Researcher: The target is a LysR family transcriptional regulator from Pseudomonadota, possibly just one domain of it.

Target sequence: MSRRQLPPLHALRVFETAARAESLSAAAQELSITHGAVSRQIALLEDWLGQTLFVRQGQRNVATDHARAFAAEISAAFDRIDDAAVRFGKAPQTRIVRVNAQTTLAMHWLIARLPAFHAAYPDVQVVVTTSSSADPAFRGCLLYTS

Starting antibody, heavy and light variable domains, each numbered sequentially: VH: QVQLQESGPGLVAPSQSLSITCTVSGFSYNAYVINWVRQPPGKGLEWLGMIASRGRTFYNSALKSRLSISKDNSKSQVFLKMNSLHTDDTARYYCARDVNYSLGYWGQGTTLTVSS VL: DIVLTQSPASLSASVGETVTITCRASGNVGDLLAWYQQKQGKSPQLLVYYATNLADGVPSRFSGSGSGTQYSLKINSLQPDDFGSYYCQHDIDEEDTFGGGTKLEIK

Modelled complex:
Amino acid sequence: MSRRQLPPLHALRVFETAARAESLSAAAQELSITHGAVSRQIALLEDWLGQTLFVRQGQRNVATDHARAFAAEISAAFDRIDDAAVRFGKAPQTRIVRVNAQTTLAMHWLIARLPAFHAAYPDVQVVVTTSSSADPAFRGCLLYTS
Amino acid sequence: QVQLQESGPGLVAPSQSLSITCTVSGFSYNAYVINWVRQPPGKGLEWLGMIASRGRTFYNSALKSRLSISKDNSKSQVFLKMNSLHTDDTARYYCARDVNYSLGYWGQGTTLTVSS
Amino acid sequence: DIVLTQSPASLSASVGETVTITCRASGNVGDLLAWYQQKQGKSPQLLVYYATNLADGVPSRFSGSGSGTQYSLKINSLQPDDFGSYYCQHDIDEEDTFGGGTKLEIK
């Protein structure tokens, strides 16, 4: 495999946050760093890519449509990394309870009660399945509490 | 292929101002990020500031009130200006191009002596 | 501001030895750490970027390692051309910071 050409992970994390935030100042607050630190990381990322990611609109810097598409791809990649870490070593602090709801009525009954259950047991995560079969479409139907 | 060359006055009296020019060549593309770094005789490296491809500037906070970085893309030149010089500003001054979040290309540097 | 502390400040070694230079950051710099070599009378040259990636043309006897706040530059089988000063640097916040340097001298 050839070596990957990637910017630093910190730069991608700052960019993703900035692209979805209402302003660079809001992104800085979320990341607990200064506005100047956010601006510098974005300036270096723009140079690395050879592409403009933010443009000035009035008093604010706004992500371009290209930048928002790029941020979506980065978010998906981070989600895949997180999923892998959960599979291979990251132990969740929550307990997982698996519930098989074989009827639509049982599923609706269960879902209606999950908010109260989560409030009472915040360290328990409920995973619900709708069938006893190994249906691939239902393998991805998971309910998470956070 | 990428070349950076600093030019400056060499000797300046205290309290006066410095202007050093970094000339950038060897690119077919005009976008670049330039950092300024200095090294006093016998001492380590000190970062002074940066100008990004689109002209945004960033400075060493201890020196910010005395520094100004600008560029002229038509001439491929970046300028460092420093006001109110002290003898402690005696150093070799470098420009360096930022590539991959690091200083991949450096000029030879130019020596500034601040002496009365 | 995140401060970089290099150790040792100076180091004597013989050709063929293996040496390790360390850089400790006062806060997490992640993968935004670089190493530079400066030979006497010359400009600095990039050795390592992203904490572990060798710059083009740098021999494989150089290696960078570390994460978070602890980083190292290792030089295997020292050659005469390796003597000089070494600096770490980060650019994680609004301004860059260099370490104080490590002078590597021939024994």
């Amino acid at each position: 495999m050839s070596r990957r050409q990637l910017p630093p992970l910190h730069a991608l994390r700052v960019f993703e946050t900035a692209a979805r935030a209402e302003s660079l100042s809001a992104a800085a607050q979320e990341l607990s760093i200064t506005h100047g630190a956010v601006s510098r990381q974005i300036a270096l990322l723009e140079d690395w890519l050879g592409q403009t990611l933010f443009v000035r609109q009035g008093q604010r810097n706004v992500a371009t449509d290209h930048a928002r598409a790029f941020a979506a791809e980065i978010s998906a990649a981070f989600d895949r990394i997180d999923d892998a870490a959960v599979r291979f070593g990251k132990a969740p602090q929550t307990r997982i309870v698996r519930v098989n709801a074989q009827t639509t009525l049982a599923m609706h009954w269960l879902i209606a009660r999950l908010p109260a259950f989560h409030a009472a047991y915040p360290d328990v995560q409920v995973v619900v399945t709708t069938s006893s079969s190994a249906d691939p479409a239902f393998r991805g139907c998971l309910l998470y509490t956070s | 292929q990428v070349q950076l060359q600093e030019s400056g006055p060499g000797l300046v009296a205290p309290s006066q101002s410095l202007s050093i020019t970094c000339t950038v060549s060897g690119f077919s593309y005009n976008a670049y990020v330039i950092n300024w770094v200095r090294q006093p005789p016998g001492k380590g490296l000190e970062w002074l500031g940066m100008i990004a491809s689109r002209g945004r500037t960033f400075y060493n906070s201890a020196l910010k009130s005395r520094l100004s970085i600008s560029k002229d893309n038509s001439k491929s030149q970046v300028f460092l200006k420093m006001n109110s010089l002290h003898t402690d500003d005696t150093a070799r001054y470098y420009c360096a191009r930022d590539v991959n979040y690091s200083l991949g290309y450096w000029g030879q540097g130019t020596t500034l002596t601040v002496s009365s | 501001d995140i401060v970089l502390t290099q150790s040792p400040a100076s180091l004597s070694a013989s050709v063929g030895e293996t040496v390790t230079i360390t850089c400790r950051a006062s806060g997490n710099v992640g993968d935004l750490l670089a190493w530079y070599q400066q030979k006497q009378g010359k400009s600095p040259q990039l050795l390592v970027y992203y904490a572990t990636n060798l710059a083009d043309g740098v021999p494989s006897r150089f290696s960078g390692s570390g994460s978070g706040t602890q980083y190292s530059l290792k030089i295997n089988s020292l050659q005469p051309d390796d003597f000089g000063s070494y600096y770490c640097q980060h650019d994680i916040d609004e301004e860059d910071t260099f370490g104080g340097g490590t002078k590597l001298e021939i024994k």

Every structure and every effect on binding discussed here is a model's computed estimate, plausible perhaps, but not a measurement.

The first mutant is heavy D98E / light E94Y, one edit in CDR-H3 and one in CDR-L3. How does it compare with the starting design, our first reference?

Modeller: Predicted binding is sharply reduced, so the reference stays as it is. In the reference, heavy Asp98 lies loosely against target Leu44 and Asp47, while light Glu94 packs against target Gly36. For the mutant, the model settles on no reliable placement of either new side chain, so there are no new contacts to read. Heavy Glu98 keeps the negative charge on a longer side chain, and light Tyr94 replaces a charge with a bulky aromatic ring. Nothing here separates the two effects.

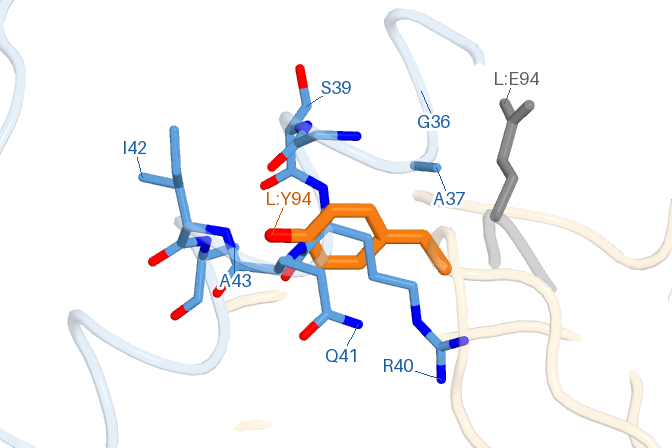
Light E94Y laid onto the earlier design's pose, with the old side chain in gray, the new one in orange and target residues around Gly36 and Arg40 in blue. Here and below, any dashes link polar atoms that lie close in one sampled model; the text goes by what most predictions agree on, which may be fewer bonds.

Researcher: Next is light D91T, also in CDR-L3. What does Thr do in place of Asp?

Modeller: It is predicted to destabilize the complex, by a large margin, and the reference is unchanged. Light Asp91 holds target Gln41 through a hydrogen bond from its own backbone. Thr has that backbone too, so the listed contact doesn't explain the drop. The mutant has no dependable modelled pose to consult either.

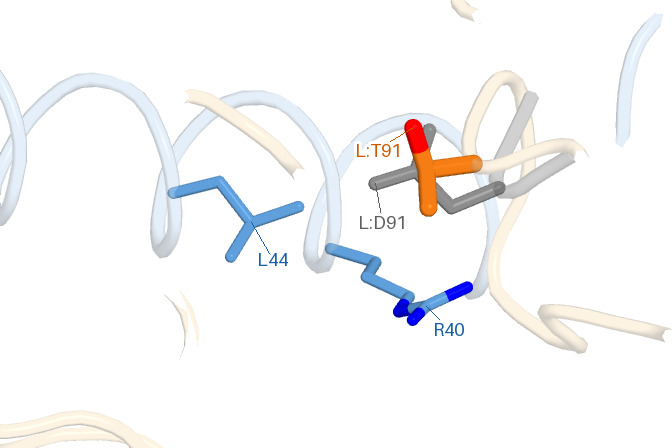
Light D91T laid onto the earlier design's pose, near target Arg40 and Leu44.

Researcher: Back to CDR-H3, with heavy D98T. Here the acid becomes a small, neutral, polar residue. What is the result?

Modeller: This mutant outperforms the reference in silico and becomes the new reference. Thr98 sits as lightly against target Leu44 and Asp47 as Asp98 did. The likely benefit is the removal of a negative charge beside the acidic Asp47.

The surroundings change as well. Heavy Arg54 now packs on target Thr52 and hydrogen-bonds to it, but gives up its salt bridge with target Glu46. Hydrogen bonds from heavy Ser53 to Asp47 and from heavy Tyr101 to the backbone of Gln41 also go. The predicted gain therefore comes despite a shorter list of polar contacts.

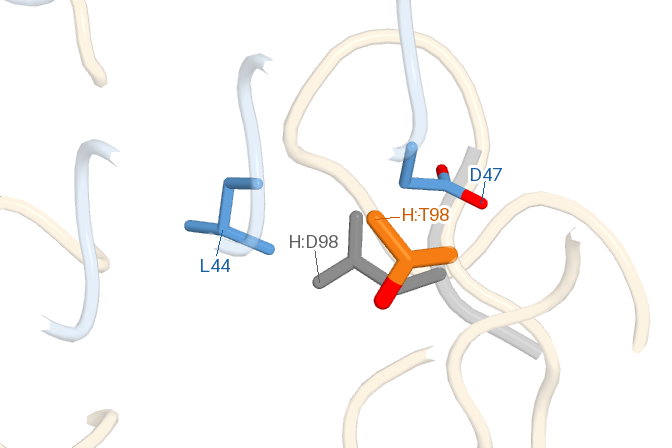
Heavy D98T beside target Leu44 and Asp47.

Researcher: Now heavy V33Y, in CDR-H1. Does a large aromatic suit that position?

Modeller: Predicted binding is reduced, and the Thr98 design remains the reference. Heavy Val33 packs on target Asp47. Tyr33 reaches toward Pro8, Leu44, Asp47 and Trp48, yet makes only glancing contact with them.

The antibody also shifts on the target. Heavy Met50 loses its packing on Arg40 and Leu44, and heavy Arg54 loses its hydrogen bond to Thr52. In exchange, heavy Ala52 packs on Asp47, and heavy Ser53 hydrogen-bonds to that residue through both backbone and side chain. Tyr is probably too bulky for this spot.

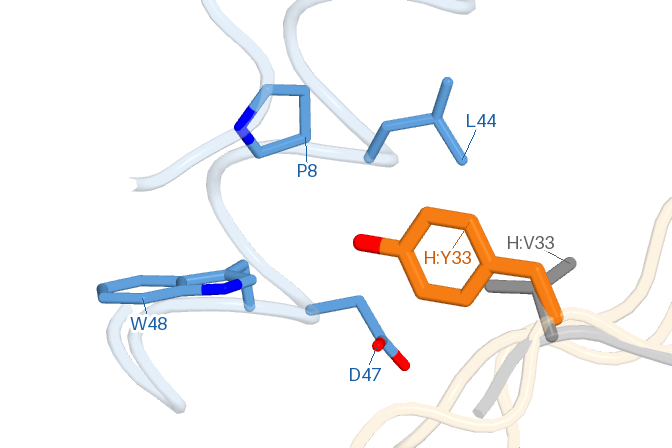
Heavy V33Y, with the old binder laid onto the new pose, near target Pro8, Leu44, Asp47 and Trp48.

Researcher: The next mutant is heavy R54K / light G30H, pairing CDR-H2 with CDR-L1. What happens there?

Modeller: The pair is predicted to stabilize the complex, and both edits pass into the reference. Heavy Arg54 packs on and hydrogen-bonds to target Thr52; Lys54 keeps only the packing. Light Gly30 has no lasting contact with the target, whereas His30 packs on target His10.

There are costs nearby: light Leu32 no longer packs on His10, and light Tyr50 loses its packing on Pro7 and its hydrogen bond to the backbone of Leu6. The new aromatic side chain at light 30 may help, since Gly had none to offer, but the edits arrive together and the credit can't be divided.

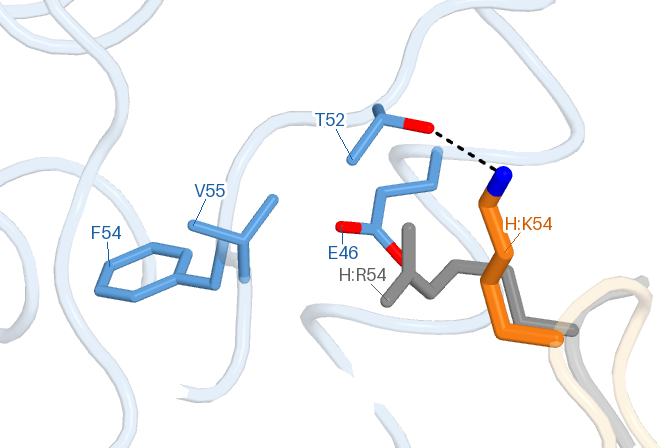
Heavy R54K near target Glu46, Thr52, Phe54 and Val55.

Researcher: Consider light Y50K / E95V, in CDR-L2 and CDR-L3. One aromatic becomes basic, and one acid becomes hydrophobic. How does this mutant fare?

Modeller: It underperforms the reference in silico, so neither edit is kept. Light Tyr50 packs on target Pro8. Lys50 still does, and adds a hydrogen bond to the backbone of Leu6. Light Glu95 and its replacement Val95 both just graze target Arg40.

The contacts alone don't account for the decline. Losing a negative charge near Arg40 may contribute, as may losing the aromatic ring at light 50, but the pair leaves that open.

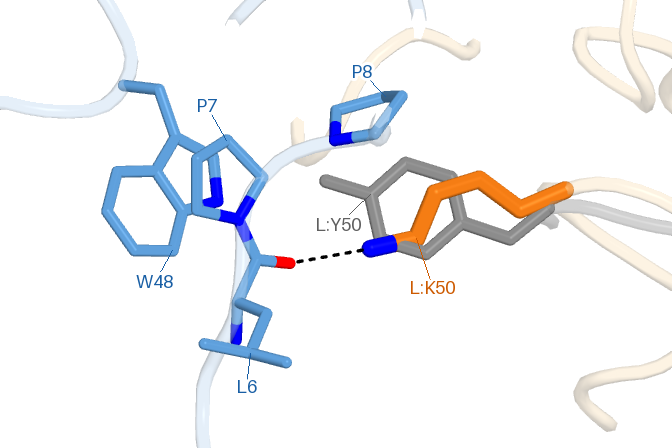
Light Y50K near target Leu6, Pro7, Pro8 and Trp48.

Researcher: What about heavy F58D, in CDR-H2? Asp could pair with a basic residue on the target.

Modeller: Predicted binding is reduced, even though that pairing forms. Heavy Phe58 packs on target Ser39 and Arg40, while Asp58 makes a salt bridge with Arg40. Heavy Arg56 also gains a hydrogen bond to the backbone of Gly36 and packing on Ser39, while heavy Met50 loses its packing on Leu44. The new charge pair probably doesn't repay the loss of a large aromatic surface. Phe58 stays in the reference.

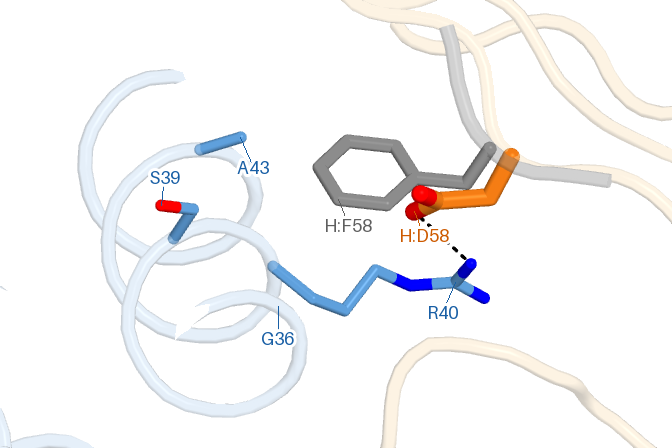
Heavy F58D near target Gly36, Ser39, Arg40 and Ala43.

Researcher: Then heavy F58L / light L32V keeps both positions hydrophobic but makes both side chains smaller. Is that tolerated?

Modeller: No, this mutant is predicted to destabilize the complex severely, and the reference holds. Heavy Phe58 covers Ser39 and Arg40, and light Leu32, in CDR-L1, packs on target Pro8. The model finds no trustworthy position for either replacement. Less hydrophobic surface at the two sites is a plausible cause, though their shares can't be separated.

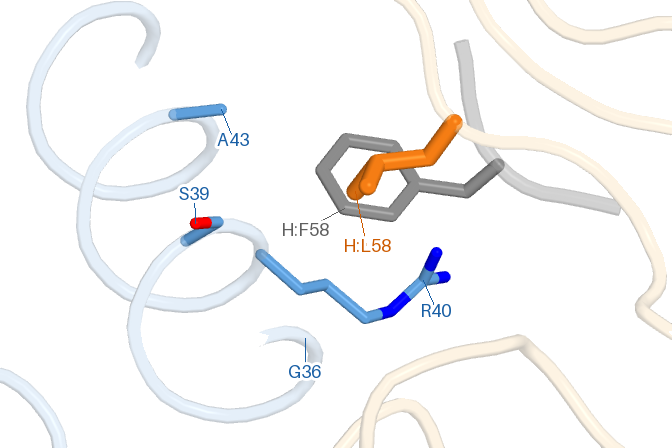
Heavy F58L near target Gly36, Ser39, Arg40 and Ala43.

Researcher: The following mutant is heavy K54R / F58D, both in CDR-H2. It restores Arg54 alongside the Asp58 edit seen earlier. Where does it land?

Modeller: Far below the reference in predicted binding, so Lys54 and Phe58 both stay. Arg54 packs on target Thr52 just as Lys54 does, and Asp58 again trades packing on Ser39 and Arg40 for a salt bridge with Arg40.

Heavy Arg56 swaps its hydrogen bond to Ser39 for packing on that residue and a hydrogen bond to the backbone of Gly36. The backbone of heavy Tyr32 gains a hydrogen bond to Asp47, and heavy Met50 loses Leu44. F58D alone gives a smaller predicted loss against this same reference, so Arg54 seems to add to the harm. Lys and Arg carry the same charge, and the contacts don't show why.

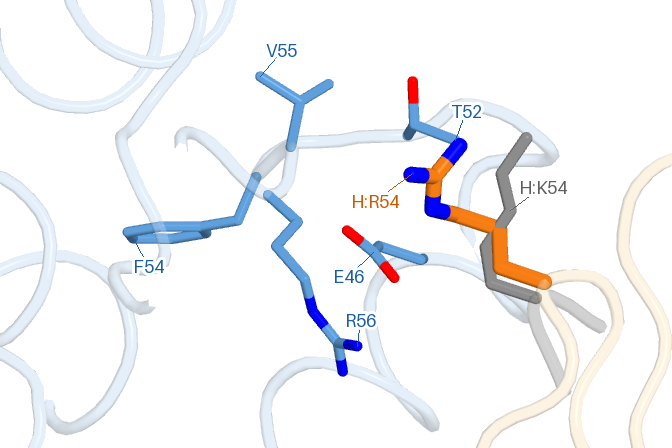
Heavy K54R near target Glu46, Thr52, Phe54, Val55 and Arg56.

Researcher: Light L32Y puts a larger, aromatic side chain in CDR-L1. Does the added reach matter?

Modeller: Predicted binding drops sharply, although the contact list grows. Light Leu32 packs on target Pro8 alone. Tyr32 packs on Pro8, His10, Ala11 and Gln41, and hydrogen-bonds to Gln41 and to the backbone of Ala11. More contacts evidently don't guarantee a better prediction. The extra bulk may carry a cost that the list doesn't show. Leu32 remains in the reference.

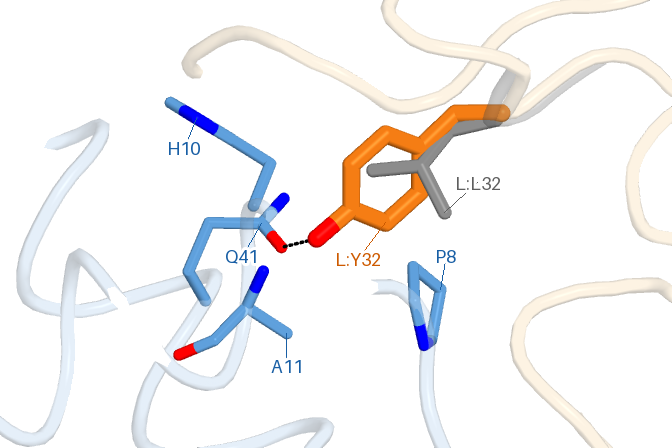
Light L32Y near target Pro8, His10, Ala11 and Gln41.

Researcher: And light N53E, in CDR-L2?

Modeller: Predicted binding is essentially unchanged, and Asn53 is retained. Neither Asn nor Glu makes a lasting contact with the target here, which fits the flat result.

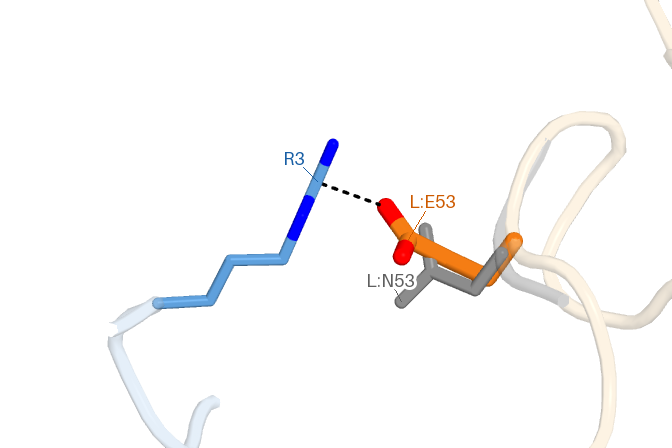
Light N53E, with target Arg3 drawn.

Researcher: Next comes heavy N100Y / light E95Q, one edit in each CDR3. What does the model say?

Modeller: The mutant underperforms in silico, and the reference stands. Heavy Asn100 hydrogen-bonds to target Trp48, but Tyr100 merely brushes Trp48 and Gln5. Light Gln95 stays at the fringe of Arg40, as Glu95 does, without the negative charge. The lost hydrogen bond and the lost charge could each contribute, and this pair can't tell them apart.

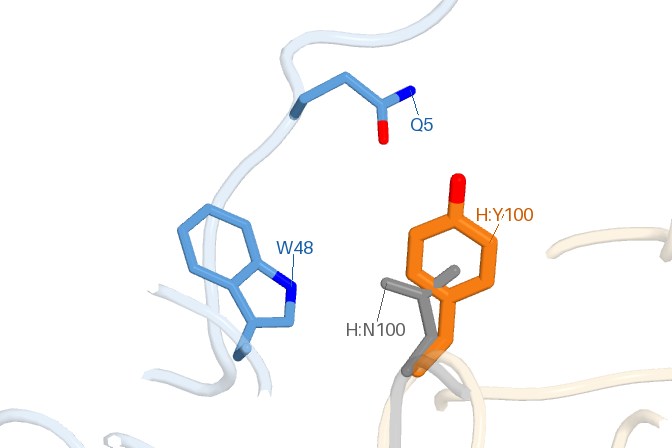
Heavy N100Y near target Gln5 and Trp48.

Researcher: Heavy V33I / Y101F makes a modest enlargement in CDR-H1 and removes a hydroxyl in CDR-H3. What is the effect?

Modeller: Predicted binding is improved, and both edits enter the reference. Ile33 packs on target Leu44 as well as Asp47, where Val33 packs on Asp47 only. Phe101 keeps Tyr101's packing on Pro8, Ala11, Leu44 and Trp48 and adds Leu45, while losing the hydrogen bond to the backbone of Leu45.

Light Leu32 regains packing on His10, and heavy Met50 gives up Leu44. Greater hydrophobic contact is the likely reason, shared between two edits that aren't tested singly.

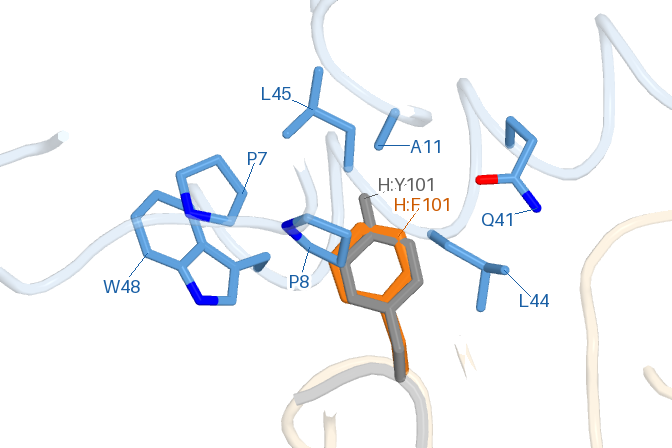
Heavy Y101F among target Pro7, Pro8, Ala11, Gln41, Leu44, Leu45 and Trp48.

Researcher: Light E94Y now comes alone, on this newer reference. What does it do by itself?

Modeller: It is predicted to weaken binding, so Glu94 stays. Glu94 packs on target Gly36, and Tyr94 packs on both Gly36 and Arg40. Despite the broader contact, the edit removes a negative charge in the neighborhood of a basic residue, which may be why it falls short.

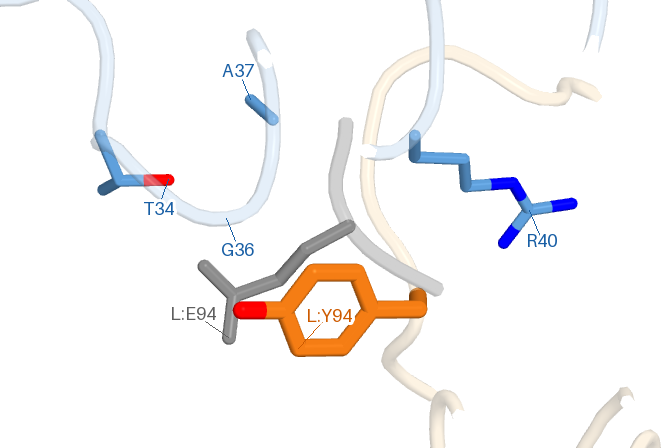
Light E94Y near target Thr34, Gly36, Ala37 and Arg40.

Researcher: Light D96S, in CDR-L3, removes another acid near Arg40. Is the outcome similar?

Modeller: It goes the other way: the mutant outperforms the reference in silico and replaces it. Light Asp96 forms a salt bridge with target Arg40, and Ser96 only skims that residue. Light Asp91, however, now makes a salt bridge with Arg40 while keeping its backbone hydrogen bond to Gln41. The charge pairing moves rather than vanishes, so the acid at 96 was probably dispensable.

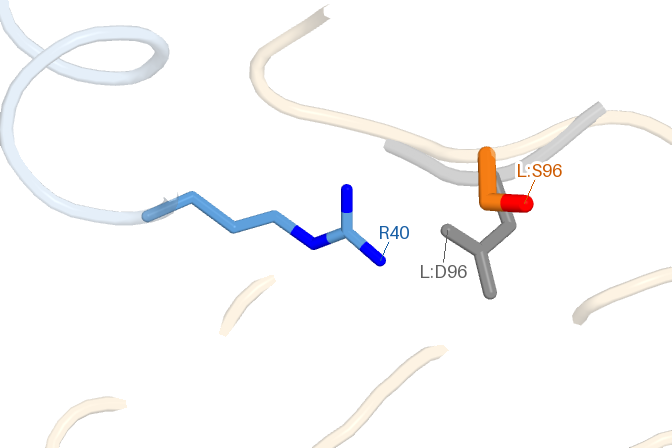
Light D96S beside target Arg40.

Researcher: What does heavy I34V do, in CDR-H1?

Modeller: Nothing notable; predicted binding is about level, and Ile34 is kept. Neither side chain has a steady contact with the target, and the two are similar in size and character.

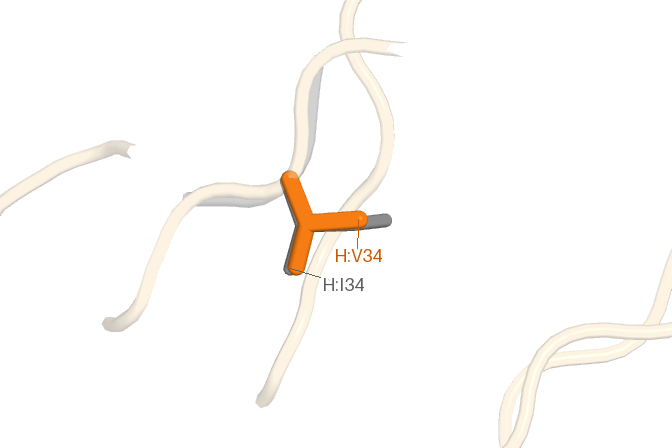
Heavy I34V, with no target residue close enough to be drawn.

Researcher: Light L32E / D91S changes CDR-L1 and CDR-L3 together, moving the acid from one loop to the other. How does it compare?

Modeller: It performs on a par with the reference, which is not replaced. Light Leu32 packs on target Pro8 and His10; Glu32 keeps Pro8 and hydrogen-bonds to Gln41. Light Ser91 loses the salt bridge with Arg40, but its backbone hydrogen-bonds to both Arg40 and Gln41. Heavy Asn100 also loses its hydrogen bond to Trp48. Gains and losses may offset each other, but the pair hides what either edit does alone.

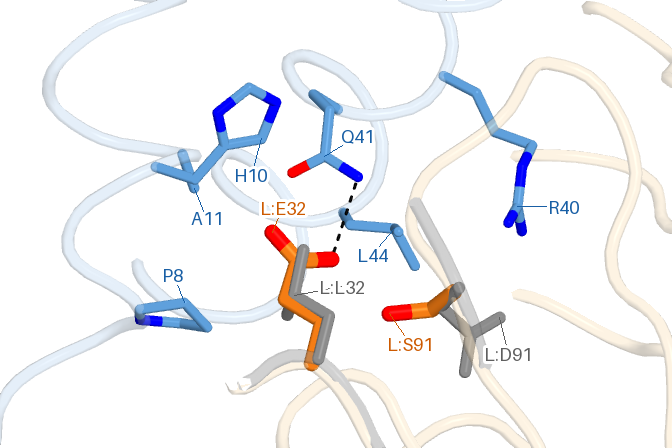
Light L32E / D91S near target Pro8, His10, Ala11, Arg40, Gln41 and Leu44.

Researcher: Which design stands as the overall best, and what does it carry?

Modeller: The light D96S mutant does, with a large predicted improvement over the start. It carries heavy V33I / R54K / D98T / Y101F and light G30H / D96S. In its confidently modelled interface, heavy Lys54 forms a salt bridge with target Glu46 and hydrogen-bonds to the backbone of Phe54.

Final design: VH: QVQLQESGPGLVAPSQSLSITCTVSGFSYNAYIINWVRQPPGKGLEWLGMIASKGRTFYNSALKSRLSISKDNSKSQVFLKMNSLHTDDTARYYCARTVNFSLGYWGQGTTLTVSS VL: DIVLTQSPASLSASVGETVTITCRASGNVHDLLAWYQQKQGKSPQLLVYYATNLADGVPSRFSGSGSGTQYSLKINSLQPDDFGSYYCQHDIDEESTFGGGTKLEIK

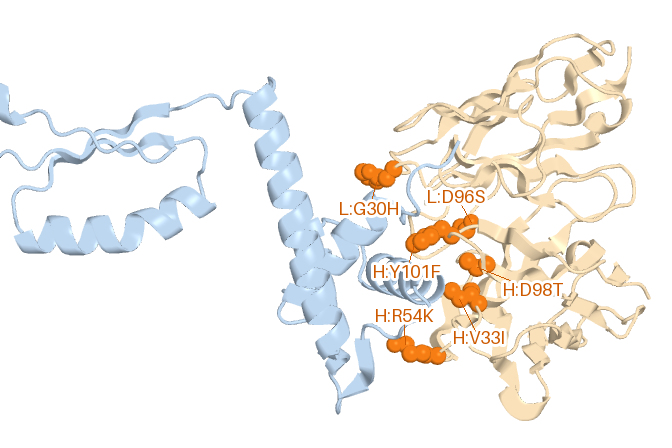
The whole final complex, with the target in pale blue, the binder in pale orange and the side chains that differ from the start as orange spheres.

Researcher: So what does this target want from a binder?

Modeller: The predictions favor a hydrophobic center on the heavy chain. Position 101 wants a large aromatic, with Phe favored in a pair, over Pro8, Ala11, Leu44, Leu45 and Trp48. Position 33 suits a mid-sized aliphatic such as Ile and disfavors Tyr. Position 58 wants Phe over Ser39 and Arg40; Asp is worse there, and Leu fails in a pair.

Near the acidic Glu46 and Asp47, the predictions favor Lys at heavy 54 and neutral Thr at heavy 98 over Asp. Asn at heavy 100 can hydrogen-bond to Trp48, though its importance is unsettled.

On the light chain, His30 and Leu32 meet Pro8 and His10. Tyr at 32 is strongly disfavored, while Glu is tolerated alongside D91S. Tyr50 packs on Pro7 and Pro8, and its replacement by Lys is tested only in a pair that does worse.

Around Arg40, acids need placing with care: keep Glu94, prefer Ser at 96, and treat Asp91 as useful but not clearly essential, since Thr fails alone but Ser holds level beside L32E. Above all, avoid judging an edit by its number of contacts, or trading a well-packed aromatic for a single salt bridge.